Target, a CpXC domain-containing protein from Actinomycetes: MSVGGEAGGRFRDPRIHVWQLTHTVLVRCPACGGCALVLRDLDAADRVPELSSALSGRRRLRCRACGFGKDEFFSEFLFGGPVDPFFRLPLWLQAGCRGHVLWAYNVQHLDLLESWVAARLRERRAVPGSLSMLARLPAWVTSAKNRDDVLRAIHRMRASLPRS

Starting minibinder, 86 residues: GDEYTVYVSKPRQFTFITRSADFALELSMYLNALVDTDDPEEAEELEEEIEELIEAYEEATGEEIILREGPGEPQPKIRIIRKPVP

Co-folded model of the target and the binder:
């Protein structure tokens, strides 16, 4: 699948929907407050279509800092941050910005936000009715007047990632 | 299979039930945009697209989609409840 990028001097929306960004979610560990992962468990018998994998209920919480772990099967999903859709834990990647909360599920999500916000030229017209994650960003995130504040918030979130 | 109950809320709430995970996700995205928009022209376009999406899905699958609207919760969220069908 193509990832969005510059083509002819314009950044194109790669048309990734927000629920496609939940295969791995970074959260605050409920045991230690460090960075933990919420991971999708794929059943070997399942053929996972791209859309339905967001509603695969088996998830694993694994903390990289303290080793806390928990496996759970979910039948209820809550999309839209600033908590993860599964364990409902606070997202690791969140920051205050201009009286709002900027958040991301994971590094891929954060990378898309940064690329879109930083772009001097964007796709000339969003397709009417486009429902991609980038197409539905609130105006305060995408406004040129807020670009520097939003980028600083994104950089703070990126700086908070544990070193490998 | 499974049955999905989907809630999409802001000041307005939409609810529907479907047997398709893909449709649950797709329609919820349209409804979320509809409850979120302040632009009446965008709202009208979304309503038309929602009607077309539902009609196409019903024609393709034979499933009837009943979309209910009511008073909503204060924050925009998509909640999907997956329930095995006996």
């Amino acid at each position: 699948m193509s990832v969005g990028g510059e083509a002819g001097g314009r950044f194109r929306d790669p048309r990734i929907h927000v629920w496609q960004l939940t295969h791995t979610v970074l959260v605050r560990c409920p045991a230690c407050g460090g960075c933990a992962l919420v991971l999708r468990d794929l059943d070997a018998a399942d053929r996972v279509p791209e859309l339905s994998s967001a509603l695969s209920g088996r998830r694993r919480l694994r903390c990289r800092a303290c080793g806390f772990g928990k496996d759970e099967f979910f039948s209820e999903f809550l999309f839209g941050g600033p908590v993860d859709p599964f364990f409902r834990l606070p997202l690791w990647l969140q920051a205050g910005c201009r009286g709002h909360v900027l958040w991301a599920y994971n590094v891929q999500h954060l990378d898309l936000l940064e690329s879109w916000v930083a772009a001097r030229l964007r796709e000339r017209r969003a397709v009417p009715g486009s429902l991609s994650m980038l197409a539905r960003l609130p105006a305060w995130v995408t406004s040129a007047k807020n670009r520097d504040d939003v980028l600083r918030a994104i950089h703070r979130m990126r700086a908070s990632l544990p070193r490998s | 299979g499974d049955e999905y109950t989907v809630y999409v809320s802001k000041p307005r709430q939409f609810t529907f039930i479907t047997r398709s995970a893909d449709f649950a996700l797709e329609l919820s995205m349209y409804l979320n945009a509809l409850v979120d928009t302040d632009d009446p022209e965008e709202a009208e376009e979304l309503e038309e697209e929602i009607e077309e999406l539902i009609e196409a899905y019903e024609e393709a699958t034979g499933e009837e989609i009943i979309l209910r609207e009511g008073p909503g919760e204060p924050q925009p969220k998509i909640r999907i409840i997956r329930k095995p069908v006996p």

The site has two adjoining parts. The binder's fourth strand pairs with the target strand running from S75 to F79, while its first helix lies across target W19 and loops bearing S52, L55, L131 and R136. All structures and binding effects here are computed, and none has been measured.

## Step 1: positions 33 and 81

Binder A33 rests against target R136, and binder I81 against target E76. What follows from swapping A to E at position 33 and I to Y at position 81?

The pair underperforms the starting design in silico and is dropped. The variant cannot be placed reliably on the target, so contacts offer no explanation.

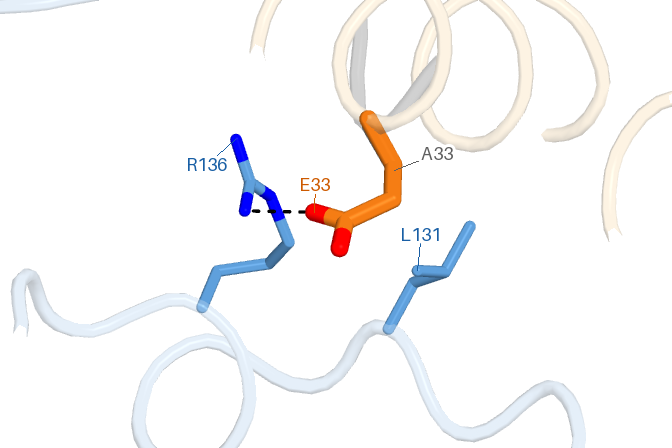
A to E at position 33, with the old side chain gray, the new one orange, and target L131 and R136 blue. Here and below, any dashes link polar atoms that lie close in one sampled model; the discussion ignores those that don't recur across predictions.

## Step 2: positions 57 and 77

Binder Y57, in the second helix, has no lasting target contact, while its loop residue K77 leans on target L78. What about Y to H at position 57 with K to G at position 77?

These swaps are predicted to stabilize the complex greatly, and both carry forward. H57 stays off the interface, and G77 just grazes target F79. Binder Y30 gains a hydrogen bond to the backbone of target G129, and binder I78 reaches target W19. Glycine's flexibility may help the neighboring strand settle, though neither swap is tested alone.

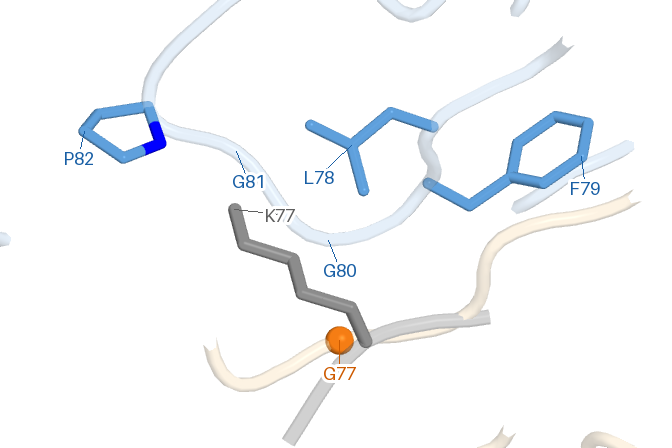
K to G at position 77, near target L78 and F79.

## Step 3: position 78

Binder I78 pairs its backbone with target F79 and touches target W19 and F79. How does I to W at position 78 fare?

It is predicted to be harmless but no improvement, so isoleucine stays. Tryptophan keeps those contacts and adds target V18, a gain perhaps offset by binder Y30 letting go of target G129.

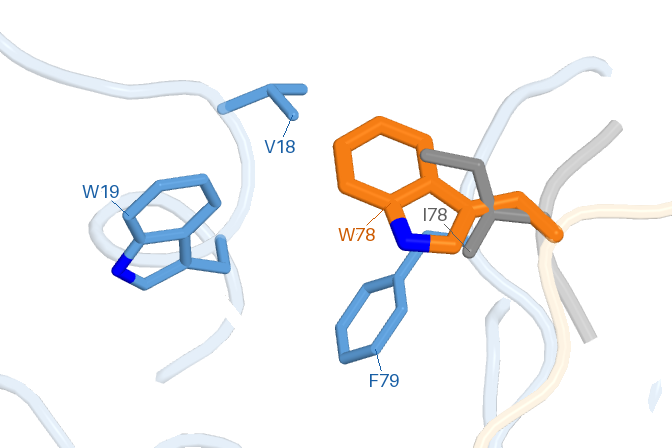
I to W at position 78, with target V18, W19 and F79.

## Step 4: positions 29 and 77

In the binder's first helix, M29 meets target H17, W19 and L131, while binder G77 skims target F79. What comes of M to F at position 29 and G to Q at position 77?

The combination is predicted to be harmful and is set aside. F29 leaves target W19 and picks up V18, S132, M133 and R136, while Q77 still hardly reaches the target. Losing either the W19 contact or the flexible glycine could be responsible.

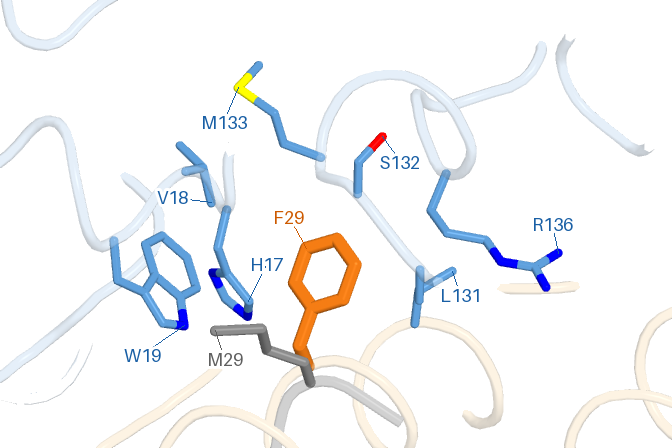
M to F at position 29, with target H17, W19, L131 and R136.

## Step 5: position 80

Binder I80 lies against target L55 and F79 and pairs with the backbone of target F77. What does I to R at position 80 do?

It is predicted to destabilize the complex severely, and isoleucine remains. No dependable arrangement emerges for the variant. A likely reason is the cost of burying a charge among nonpolar side chains.

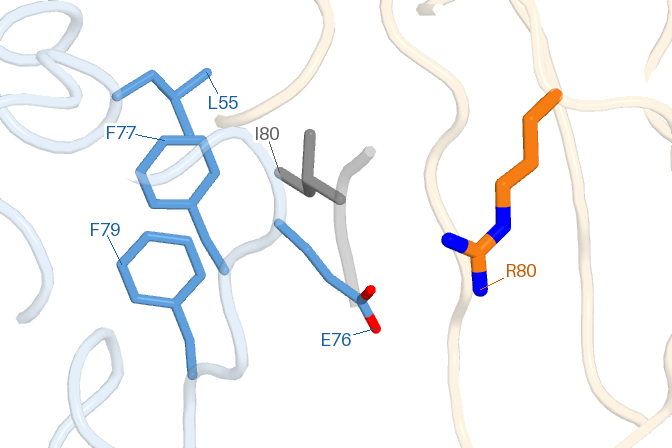
I to R at position 80, overlaid on the earlier design's pose, with target L55, F77 and F79.

## Step 6: positions 30 and 81

Binder Y30 touches target L131 and hydrogen-bonds to the G129 backbone, and binder I81 contacts target E76. How do Y to L at position 30 and I to R at position 81 perform?

They underperform in silico and are not kept. R81 forms a salt bridge with target E76, but L30 loses the hydrogen bond and only brushes target L131 and R136. Binder L25 also leaves target L55 and F79, so poorer helix packing may outweigh the new charge pair.

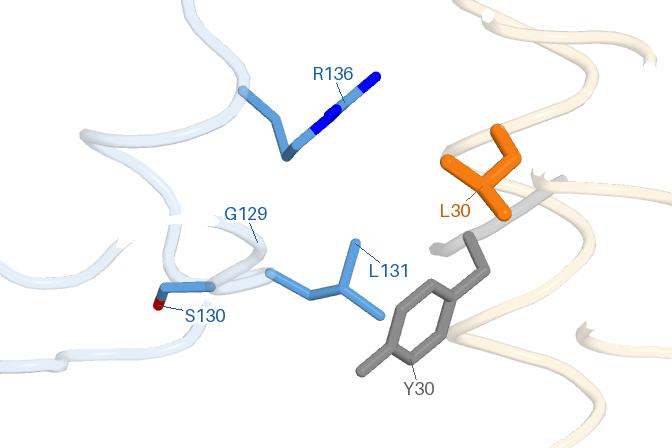
Y to L at position 30, with target G129, L131 and R136.

## Step 7: position 85

Binder V85 sits in the tail, with no regular partner on the target. Does V to L at position 85 matter?

The prediction is essentially unchanged, and valine stays. Leucine finds no steady partner either, which probably explains the tie.

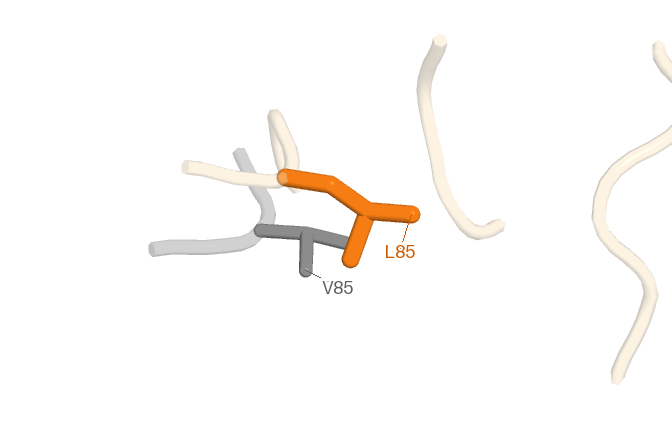
V to L at position 85, with no target residue near enough to draw.

## Step 8: positions 30 and 75

Binder Y30 engages target G129 and L131, while its loop residue Q75 grazes target L78. What happens with Y to R at position 30 and Q to P at position 75?

The variant ties with the best design so far in silico and is not adopted. R30 keeps target L131 but loses G129, and P75 settles against target L78. The loss and gain may cancel.

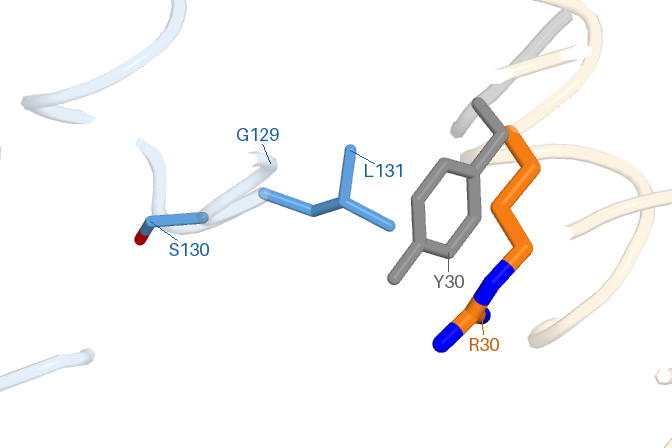
Y to R at position 30, with target G129, S130 and L131.

## Step 9: positions 29 and 82

Binder M29 touches target H17, W19 and L131, and binder R82 hydrogen-bonds to the backbones of target L55 and S75. What about M to D at position 29 with R to M at position 82?

The pair is predicted to be very harmful and is discarded. D29 hydrogen-bonds to target W19 but loses H17. M82 keeps the pairing with target S75 and touches F73 and F77, but loses the L55 bond. Both that loss and a charge in a largely nonpolar patch could contribute.

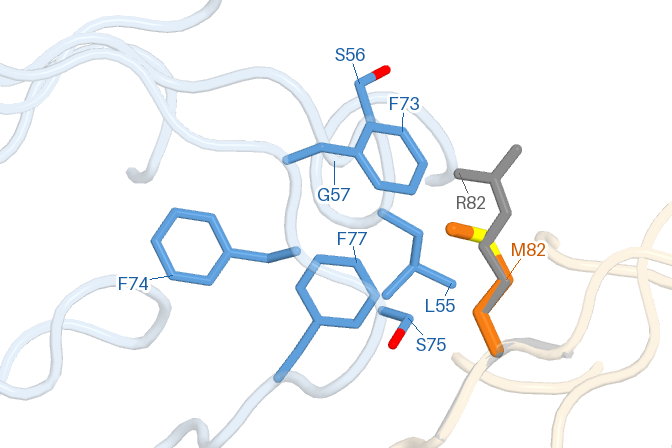
R to M at position 82, with target L55, F73, S75 and F77.

## Step 10: position 79

On the pairing strand, binder R79 forms a salt bridge with target E76. How does R to Y at position 79 compare?

Tyrosine underperforms in silico, so arginine stays. The ring rests on target L78 instead, which apparently does not make up for the lost charge pair.

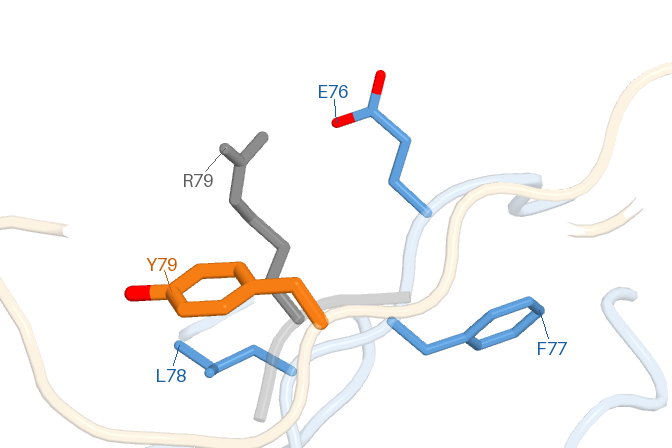
R to Y at position 79, with target E76, F77 and L78.

## Step 11: position 42

From the second helix, binder E42 makes a salt bridge with target R136. What is the effect of E to W at position 42?

The swap is predicted to be helpful and joins the best design so far. W42 makes only glancing contact with target A135, and binder M29 loses target L131, so the contacts do not explain the gain. An exposed salt bridge may be worth little here, since water competes for both charges.

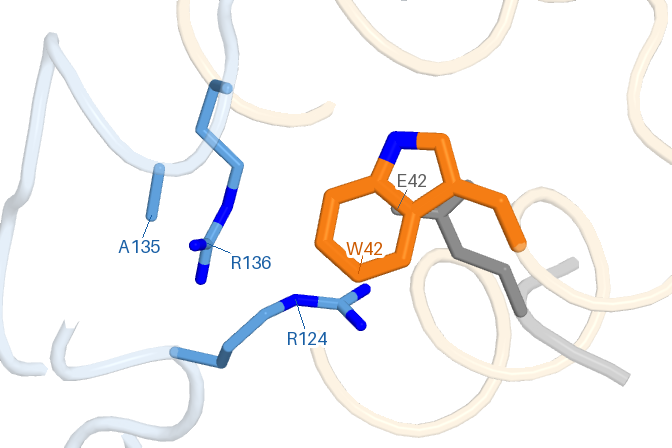
E to W at position 42, with target R124, A135 and R136.

## Step 12: positions 22 and 29

Binder D22 hydrogen-bonds to the backbone of target S52, and binder M29 now touches target H17, W19, M133 and R136. What follows from D to H at position 22 and M to F at position 29?

Together they outperform the best design so far in silico, and both are kept. H22 bonds to target S52 through its own backbone, and F29 nestles against target V18, W19 and F79. Binder R82 gains a salt bridge with target D46. Unlike in step 4, F29 joins an aromatic cluster, which may help, but the partner swap and position 42 also differ.

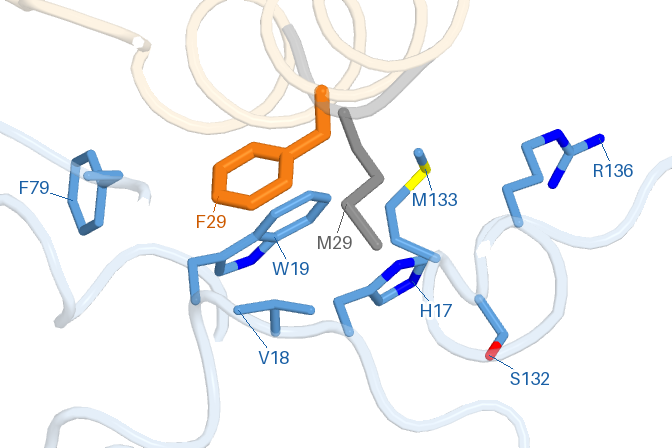
M to F at position 29, with target V18, W19 and F79.

## Step 13: position 82

Binder R82 now bridges to target D46, bonds to the L55 and S75 backbones, and touches F77. How does R to N at position 82 fare?

It is predicted to destabilize the complex and is dropped. N82 retains only target S75. Short and neutral, asparagine probably cannot replace arginine's reach or charge.

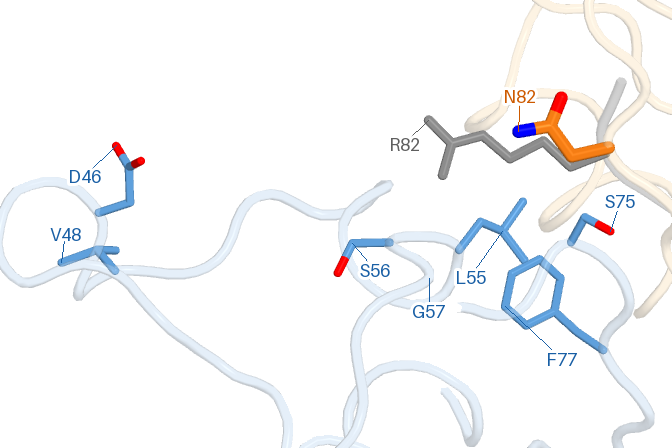
R to N at position 82, with target D46, L55, S75 and F77.

## Step 14: positions 25 and 78

Binder L25 sits among target W19, S52, A54, L55 and F79, and binder I78 pairs with target F79. What do L to Y at position 25 and I to Y at position 78 bring?

They underperform by a wide margin in silico, and neither is kept. The binder shifts, leaving Y25 against only target W19 and L51, while Y78 preserves the strand pairing. Because position 78 tolerates tryptophan in step 3, crowding at 25 is the likelier cause, though unproven.

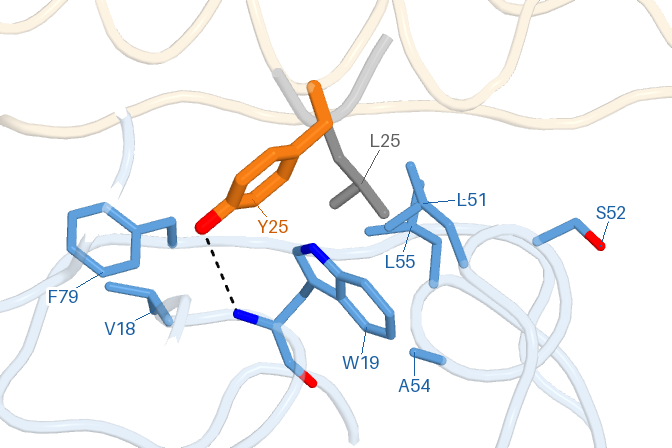
L to Y at position 25, with target W19, L51, L55 and F79.

## Step 15: position 21

Binder A21, in the first helix, lightly touches target V48, S52 and L55. What does A to S at position 21 change?

The predicted effect is neutral, and alanine stays. Serine hydrogen-bonds to the backbones of target E50 and S52, but binder H22 loses its bond to S52 and binder L25 loses some packing, suggesting an even trade.

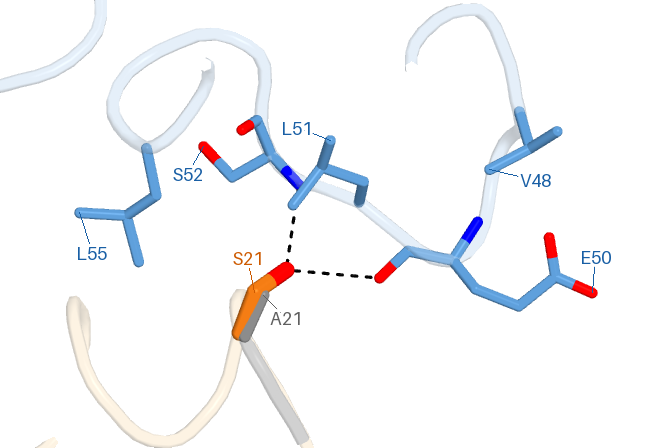
A to S at position 21, with target E50, L51 and S52.

## Step 16: position 26

Binder E26 lies against target W19. How does E to L at position 26 perform?

It is predicted to be harmless, without benefit, and is not carried forward. Leucine touches the same residue, so glutamate's nonpolar stem may already supply the useful packing.

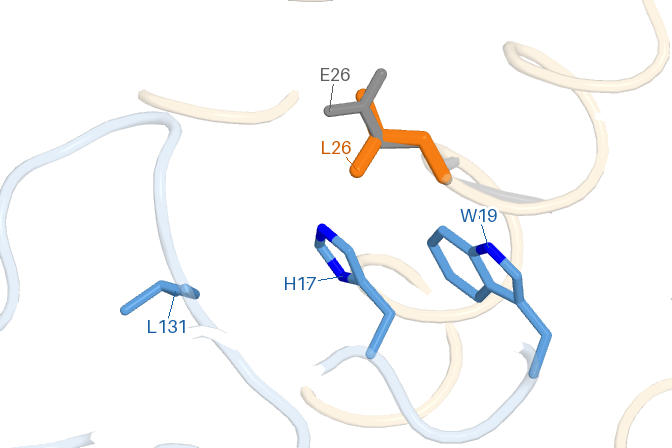
E to L at position 26, with target H17, W19 and L131.

## Step 17: positions 75 and 82

Binder Q75 skims target L78, while binder R82 engages target D46, L55, S75 and F77. What comes of Q to M at position 75 and R to F at position 82?

A large destabilization is predicted, and both swaps are dropped. M75 rests on target L78, and F82 keeps the pairing with target S75 and the contact with F77. The ring cannot make arginine's polar links to target D46 and L55, plausibly the main cost.

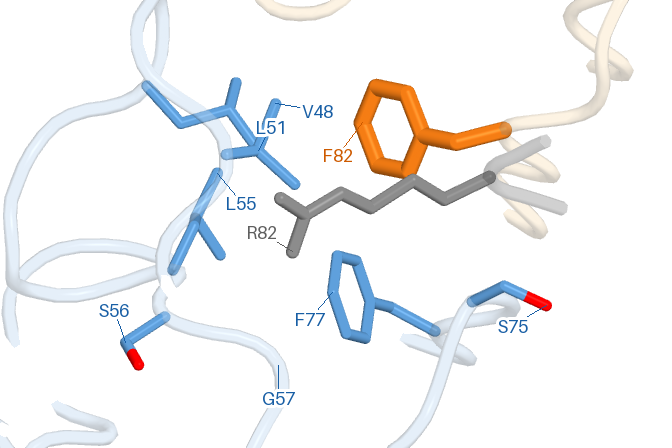
R to F at position 82, with target L55, S75 and F77.

## Step 18: positions 25 and 80

Binder L25 and I80 both press against target L55 and F79. What about L to A at position 25 with I to L at position 80?

This pair underperforms badly in silico and is rejected. A25 touches only target W19 and L51. L80 keeps its backbone pairing and target L55, but trades F79 for packing against W19 and F77. Alanine may leave a hollow, though leucine's different branching could also matter.

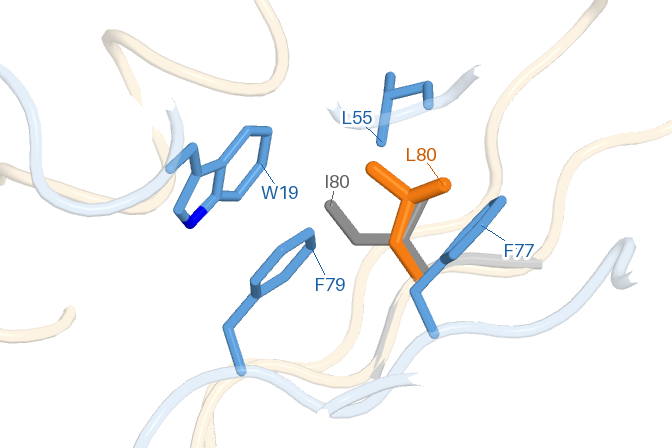
I to L at position 80, with target W19, L55, F77 and F79.

## What the target wants

The best design overall comes from step 12 and far outperforms the start in silico. It carries H22, F29, W42, H57 and G77.

Final sequence: GDEYTVYVSKPRQFTFITRSAHFALELSFYLNALVDTDDPEWAEELEEEIEELIEAHEEATGEEIILREGPGEPQPGIRIIRKPVP

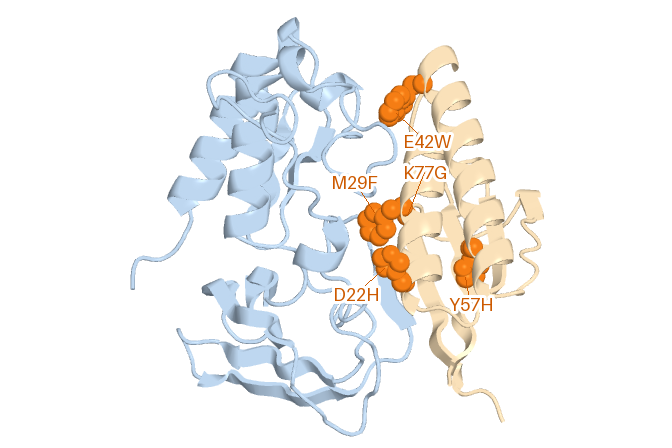
The final complex, with the target pale blue, the binder pale orange, and side chains that differ from the start as orange spheres.

The predictions favor a strand whose backbone, at binder positions 78, 80 and 82, pairs with target F79, F77 and S75. Beside it, binder L25, F29, I78 and I80 cover the nonpolar patch formed by target V18, W19, L55 and F79. Position 25 appears to suit a medium aliphatic side chain and 80 an isoleucine, while 78 has room for more bulk. Arginine is favored at binder position 79, facing target E76, and at 82, reaching target D46 and the L55 backbone.

Tryptophan is favored over glutamate at binder position 42. In the final model it lies against target R136, which forms a salt bridge with binder E49. The other retained swaps are supported only as pairs, and binder positions 21, 26 and 85 tolerate the changes tried.

The predictions argue against a charge at binder position 80 and against replacing either arginine. Paired swaps also cast doubt on aspartate at 29 and on a much larger or smaller residue at 25.